User: The target is an ABM domain-containing protein from Novosphingobium: MSFGFILDFTAKRGSADEMRSRLLDAVAMSRTEPGNLLCLLMEDPEDTHRFTIFEIYRDEKAIKAHQAAAYTKESAPIIHSLFAKPMEVTRLNTVNWPATKRVTFDEGAG

The starting nanobody, numbered sequentially, is: QVQLVESGGGLVQVGGSLRLSCVVSGSNFDFYLIGWYRQAPGKRREMVADILGEELKFYAGSVKGRFTISRDNAKKTSYLQMNNVKPEDTGVYYCRLVSRRDYWGQGTQVTVSS

Predicted starting complex, target first:
Amino acid sequence: MSFGFILDFTAKRGSADEMRSRLLDAVAMSRTEPGNLLCLLMEDPEDTHRFTIFEIYRDEKAIKAHQAAAYTKESAPIIHSLFAKPMEVTRLNTVNWPATKRVTFDEGAG
Amino acid sequence: QVQLVESGGGLVQVGGSLRLSCVVSGSNFDFYLIGWYRQAPGKRREMVADILGEELKFYAGSVKGRFTISRDNAKKTSYLQMNNVKPEDTGVYYCRLVSRRDYWGQGTQVTVSS
Repeated sequence: MSFGFILDFTAKRGSADEMRSRLLDAVAMSRTEPGNLLCLLMEDPEDTHRFTIFEIYRDEKAIKAHQAAAYTKESAPIIHSLFAKPMEVTRLNTVNWPATKRVTFDEGAG
Repeated sequence: QVQLVESGGGLVQVGGSLRLSCVVSGSNFDFYLIGWYRQAPGKRREMVADILGEELKFYAGSVKGRFTISRDNAKKTSYLQMNNVKPEDTGVYYCRLVSRRDYWGQGTQVTVSS
């Protein structure tokens, strides 16, 4: 059973552009992980300081691999330093995500 | 019902060590952000350390290198290891579980004496 996450970020005043840039980089790197099945960065149209990542991981091992990755460990403290308030996490179970489906985004490959 | 219970506080001499524990019940624990906060008299509650999963750890500058946050998912417990404590570490320490709602413990007092 795959795991869904909704991550909500709120940037400090003056840090919205940096947070967006850092989150874009983090999403791009997360999408290279075999166990990351879907990763989307979205922003709040009514608050330019609020960002949401929706993602699906294959299993618990995939989540642990992400958290242990060198680029995650390097970027996470920087992103954390930009928080106006703690990142909110909603953990969900998938109901009907196909067991082997992984979304690929071709923007980097073509 | 979600409950967070801190323990391990007490009196500690400057330069000493103390380990705080936060046991979480009534909630899924493994992937939520767990934080430790502290409040000195007359001051706002401030972040001390956050942990997401087992590997992603974040510290306030004033405690970096001296405090270590960890978690044991099987016991639904977070730990704050306080080493080389200073007088400014005195305060009530609270744990926090961050999900759609914020959950806070009742706090545990840490008093650093010289």

All structures and binding outcomes here are computed predictions, not assay measurements.

What does Gly53Thr+Glu55Gln do in the binder's CDR2?

Reply: Predicted affinity is lower, with no reliable placement on the target. Binder Gly53 grazes target Gln67, while Glu55 forms a salt bridge with target Lys73. Removing that charge or crowding position 53 could be responsible.

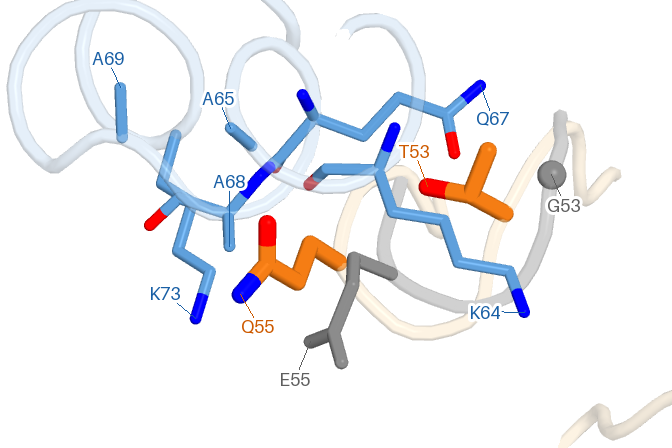
Gly53Thr+Glu55Gln is overlaid on the parent pose near target Gln67 and Lys73, with old side chains gray, new ones orange and target residues blue. In every panel, a dashed line is a polar contact in that particular model; the text counts only contacts that most of the models share.

User: What about Phe31Glu+Arg100His?

Reply: This mutant has much lower predicted affinity and an uncertain pose. In CDR1, Phe31 nestles against target Phe3, Phe5, Glu60, Ile63 and Arg91; in CDR3, Arg100 meets target Thr90. A carboxylate probably suits that largely hydrophobic, partly acidic patch poorly, though histidine may contribute too.

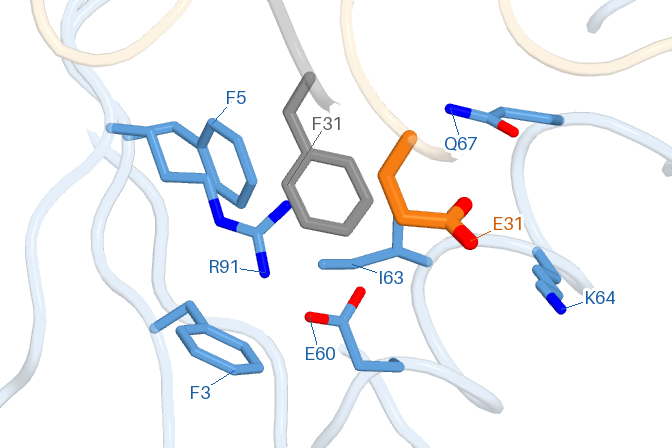
Phe31Glu is shown with target Phe3, Phe5, Glu60 and Ile63.

User: And Leu33Ile in CDR1?

Reply: Predicted affinity is lower, and the model cannot settle on a pose. Leu33 only brushes target Pro86 and Met87, so its contacts do not explain the drop.

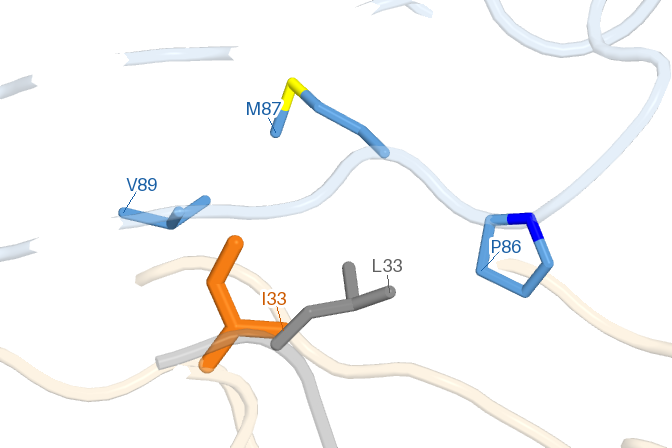
Leu33Ile appears beside target Pro86, Met87 and Val89.

User: How does Phe31Ile+Tyr32Gln fare?

Reply: Predicted affinity is about the same. Ile31 loses the target's Phe3 and Phe5 but gains its Lys64 and a backbone hydrogen bond to its Gln67. Gln32 gives up tyrosine's packing against target Val89 and Arg91. New contacts from binder Tyr37, Arg96 and Val98 may compensate.

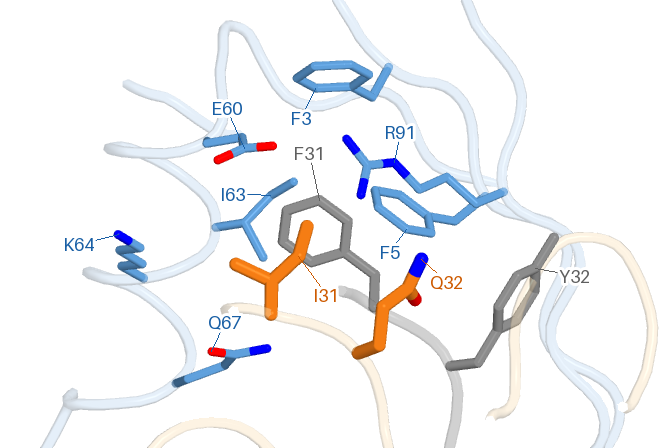
Phe31Ile+Tyr32Gln is drawn with target Phe5, Ile63, Lys64, Gln67 and Arg91.

User: What happens with Ser99Asp in CDR3?

Reply: It leaves predicted affinity essentially unchanged. Serine skims target Glu88 and Val89, and aspartate skims only Val89, suggesting a peripheral position that tolerates the charge.

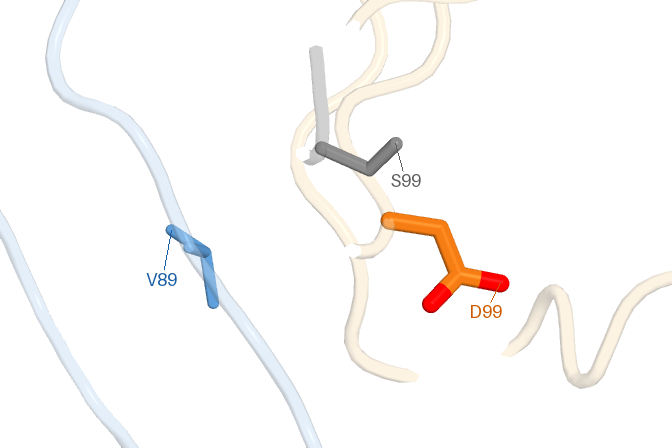
Ser99Asp is shown near target Val89.

User: And Phe58Tyr, just after the CDR2 turn?

Reply: Predicted affinity is lower, without a dependable pose. Phe58 rests against Ala76, Pro77 and His80 on a target helix. That mostly nonpolar surface may accommodate an added hydroxyl poorly.

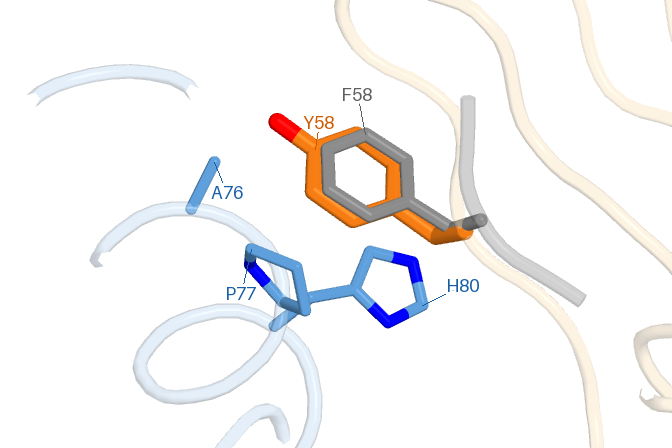
Phe58Tyr faces target Ala76, Pro77 and His80.

User: What does Leu56Val do?

Reply: The mutant is much lower in predicted affinity and cannot be placed reliably. In CDR2, Leu56 lies against target Gln67, Thr72 and Lys73. Valine is also hydrophobic, but may be too short to fill this space.

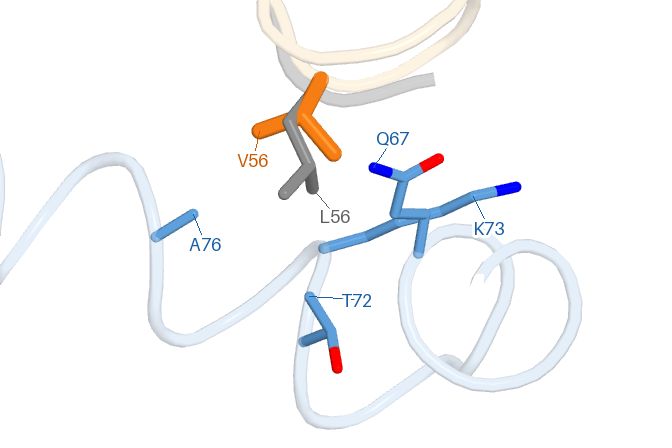
Leu56Val is shown among target Gln67, Thr72, Lys73 and Ala76.

User: What about Val98Trp in CDR3?

Reply: Predicted affinity is higher, and this becomes the parent sequence. Valine touches target Pro86 and Glu88, whereas tryptophan extends along the target strand over Glu88, Val89 and Thr90. Its broad ring probably buries more surface. Binder Leu33 also settles against target Met87.

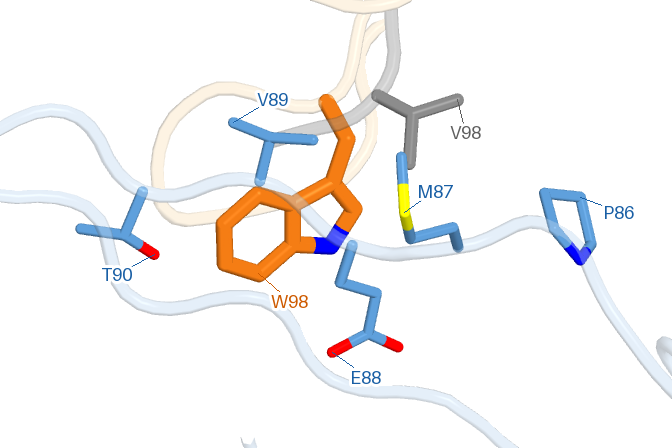
Val98Trp is drawn with target Pro86 through Thr90.

User: How does Phe58Ser compare with that parent?

Reply: Its predicted affinity is far lower, and its pose is unresolved. Serine removes the ring covering target Ala76, Pro77 and His80. Together with the tyrosine result, this suggests a need for both bulk and nonpolar character.

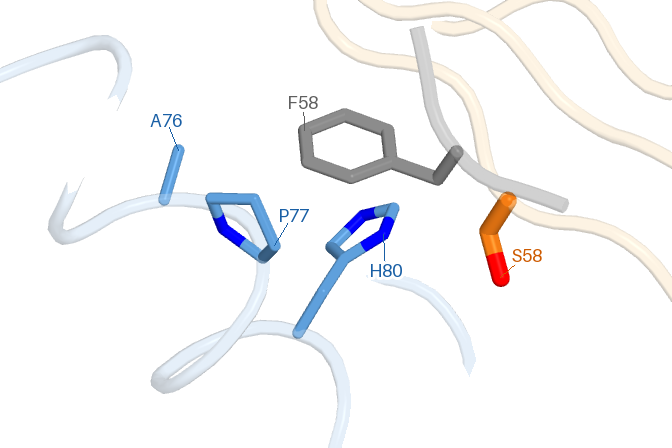
Phe58Ser appears opposite target Ala76, Pro77 and His80.

User: And Gly53Asn?

Reply: Predicted affinity is lower. Like glycine, asparagine only grazes target Gln67. Binder Leu52 and Trp98 gain contacts, but Leu56 loses target Gln67 and Thr72, and Leu33 loses target Met87. The larger side chain may unsettle CDR2.

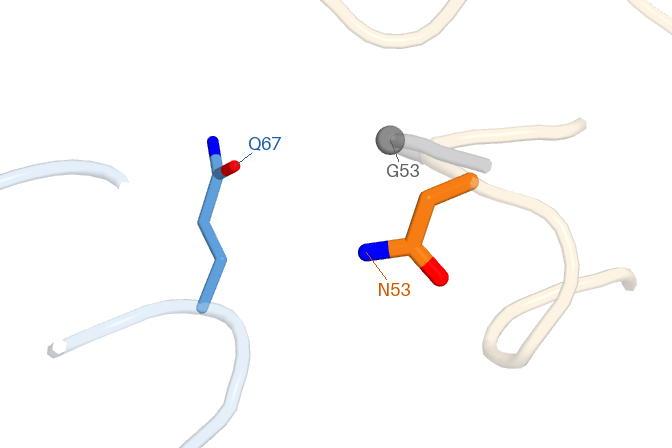
Gly53Asn is shown near target Gln67, with the parent overlaid on the mutant's pose.

User: What comes of Leu33Phe+Leu56Lys?

Reply: Much lower predicted affinity, with no trustworthy pose. The binder loses the leucine against target Met87 and the one beside target Lys73. Lys56 could be repelled by that lysine, but the bulkier Phe33 may also interfere.

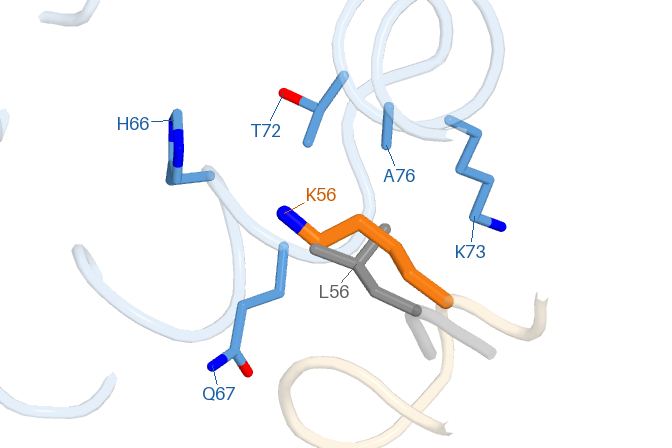
Leu56Lys is drawn with target Gln67, Thr72 and Lys73.

User: What about Phe31Val+Leu56Phe?

Reply: Here predicted affinity is lower. Val31 makes no lasting contact where phenylalanine meets target Phe5, Glu60 and Ile63. Phe56 keeps leucine's partners and adds target Ala76, while binder Trp98 trades target Thr90 for a hydrogen bond to the Val89 backbone. The vacancy at 31 is a plausible cause, though neither substitution is isolated.

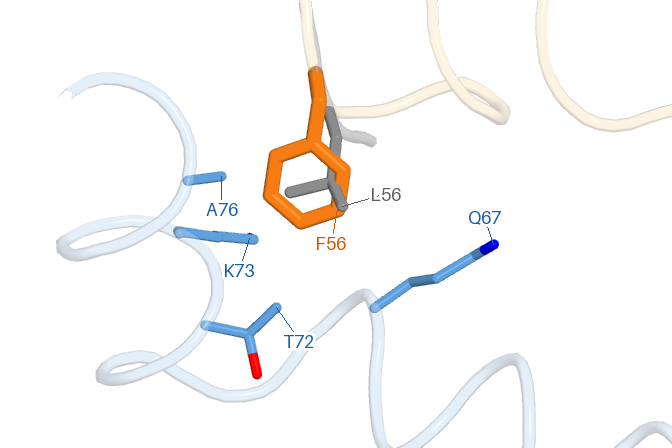
Leu56Phe is shown beside target Gln67, Thr72, Lys73 and Ala76.

User: And Gly53Ala+Ser99Asn?

Reply: Predicted affinity is much higher, making this the parent sequence. Alanine's methyl sits against target Gln67, which glycine only brushes, while position 99 has no steady contact before or after. Binder Leu52 replaces Leu33 against target Met87, Trp98 loses target Thr90, and Glu55 loses its salt bridge. Alanine may fit snugly or stiffen the loop, but the substitutions share the credit.

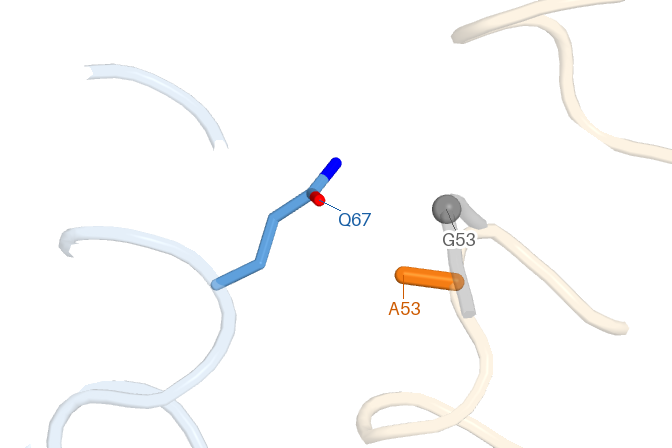
Gly53Ala appears next to target Gln67.

User: What does Phe31Leu+Asp50Arg do?

Reply: It gives far lower predicted affinity and no clear pose. Leucine replaces the ring against target Phe3 and Phe5, while arginine replaces the CDR2 aspartate that hydrogen-bonds to target His80. A long, positive side chain probably cannot preserve that bond.

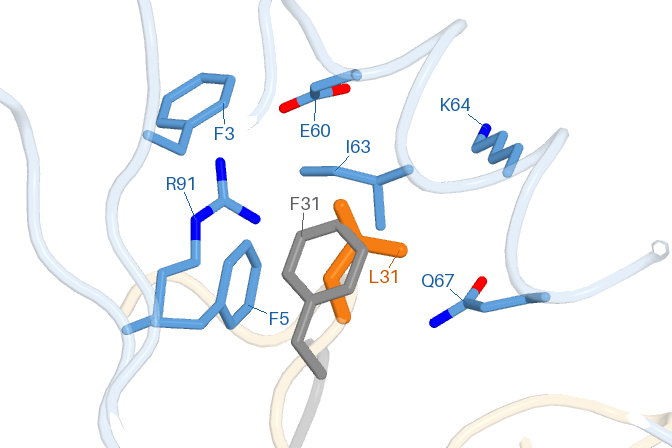
Phe31Leu is drawn with target Phe3, Phe5, Glu60 and Ile63.

User: How about Leu33Ile+Leu52Val?

Reply: Predicted affinity is lower. Ile33 gains packing against target Met87 and Val89, but Val52 loses Met87 and binder Tyr32 loses Val89. Contacts seem to be redistributed without benefit, and Leu33Ile is also unfavorable alone in the starting sequence.

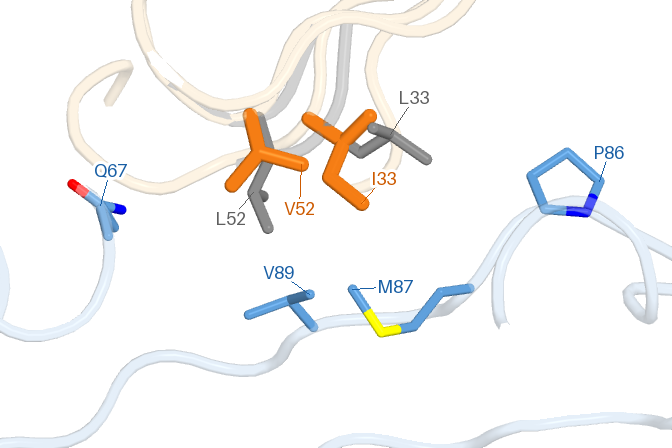
Leu33Ile+Leu52Val is shown with target Gln67, Pro86, Met87 and Val89.

User: What about Phe31Leu alone?

Reply: On its own, it yields lower predicted affinity. Leucine keeps target Phe5 and Ile63 and adds Arg91, but loses Phe3 and Glu60. Binder Tyr32 and Leu52 also lose packing, so the ring may help seat its neighbors. The larger drop with Asp50Arg suggests that arginine carries its own cost.

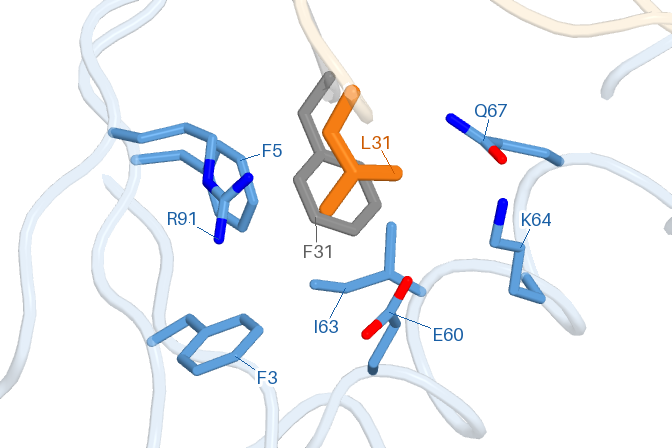
Phe31Leu appears among target Phe3, Phe5, Ile63 and Arg91.

User: And Phe31Met+Arg100Gly?

Reply: Predicted affinity is much lower. Methionine touches the same target residues as leucine, again missing Phe3 and Glu60. Gly100 has no side chain to replace arginine's against target Thr90 and may loosen CDR3. Either change could contribute.

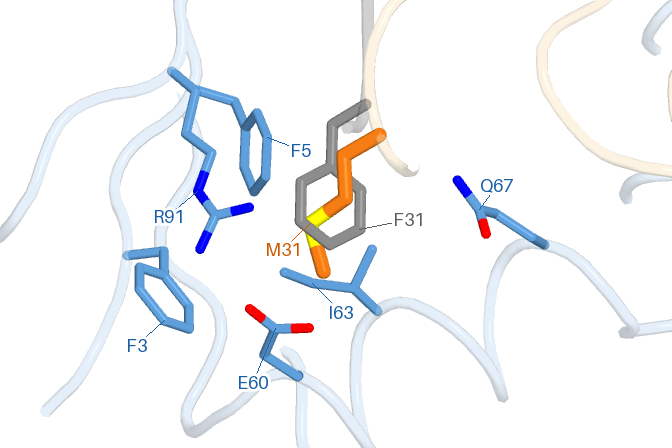
Phe31Met is shown with target Phe3, Phe5, Ile63 and Arg91.

User: What does Asn28Glu do in CDR1?

Reply: The mutant has higher predicted affinity and becomes the parent sequence. Asparagine makes no steady contact, whereas the longer, negative glutamate forms a salt bridge with target Arg91, probably explaining the gain. Binder Phe31 also meets Arg91 and Leu33 meets target Pro86, although Leu52 loses target Met87.

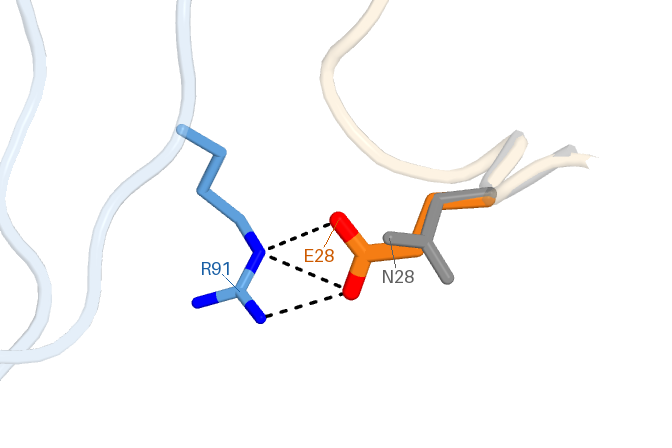
Asn28Glu is drawn beside target Arg91.

User: Which design is best overall?

Reply: The one carrying Asn28Glu+Gly53Ala+Val98Trp+Ser99Asn, with a confidently modelled interface and much higher predicted affinity than the start: QVQLVESGGGLVQVGGSLRLSCVVSGSEFDFYLIGWYRQAPGKRREMVADILAEELKFYAGSVKGRFTISRDNAKKTSYLQMNNVKPEDTGVYYCRLWNRRDYWGQGTQVTVSS

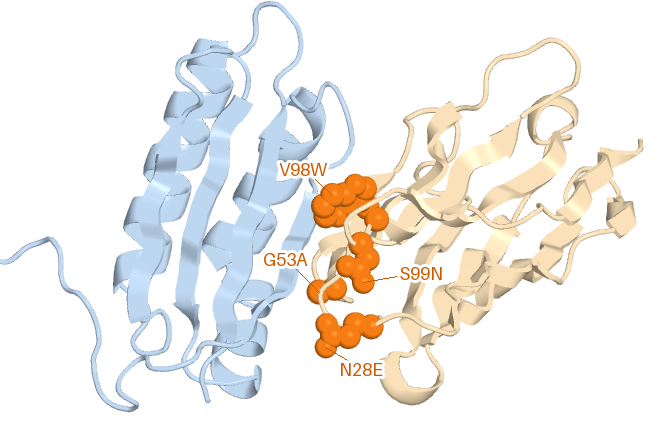
The final complex shows the target in pale blue, the binder in pale orange and the substituted side chains as orange spheres.

User: What does this target want from a binder?

Reply: The predictions favor hydrophobic packing on its helices and strands, supported by well-placed acidic residues. On the helices, that means binder Phe58 over target Ala76, Pro77 and His80, Leu56 against target Gln67, Thr72 and Lys73, and Asp50 bonding to target His80. Small Ala53 fits beside target Gln67, though its benefit is seen only together with Asn99.

Toward the strands, they favor binder Phe31 against target Phe3, Phe5 and Ile63, the broad ring of Trp98 over target Glu88 and Val89, and negative Glu28 opposite target Arg91. Isoleucine at binder position 31 is tolerated alongside Gln32, and position 99 appears permissive.

They disfavor tyrosine or serine at binder position 58, valine at 56, isoleucine at 33, leucine at 31 and asparagine at 53. Charges at 31 or 56, arginine at 50 and replacing Arg100 also look risky, though that evidence comes only from paired substitutions.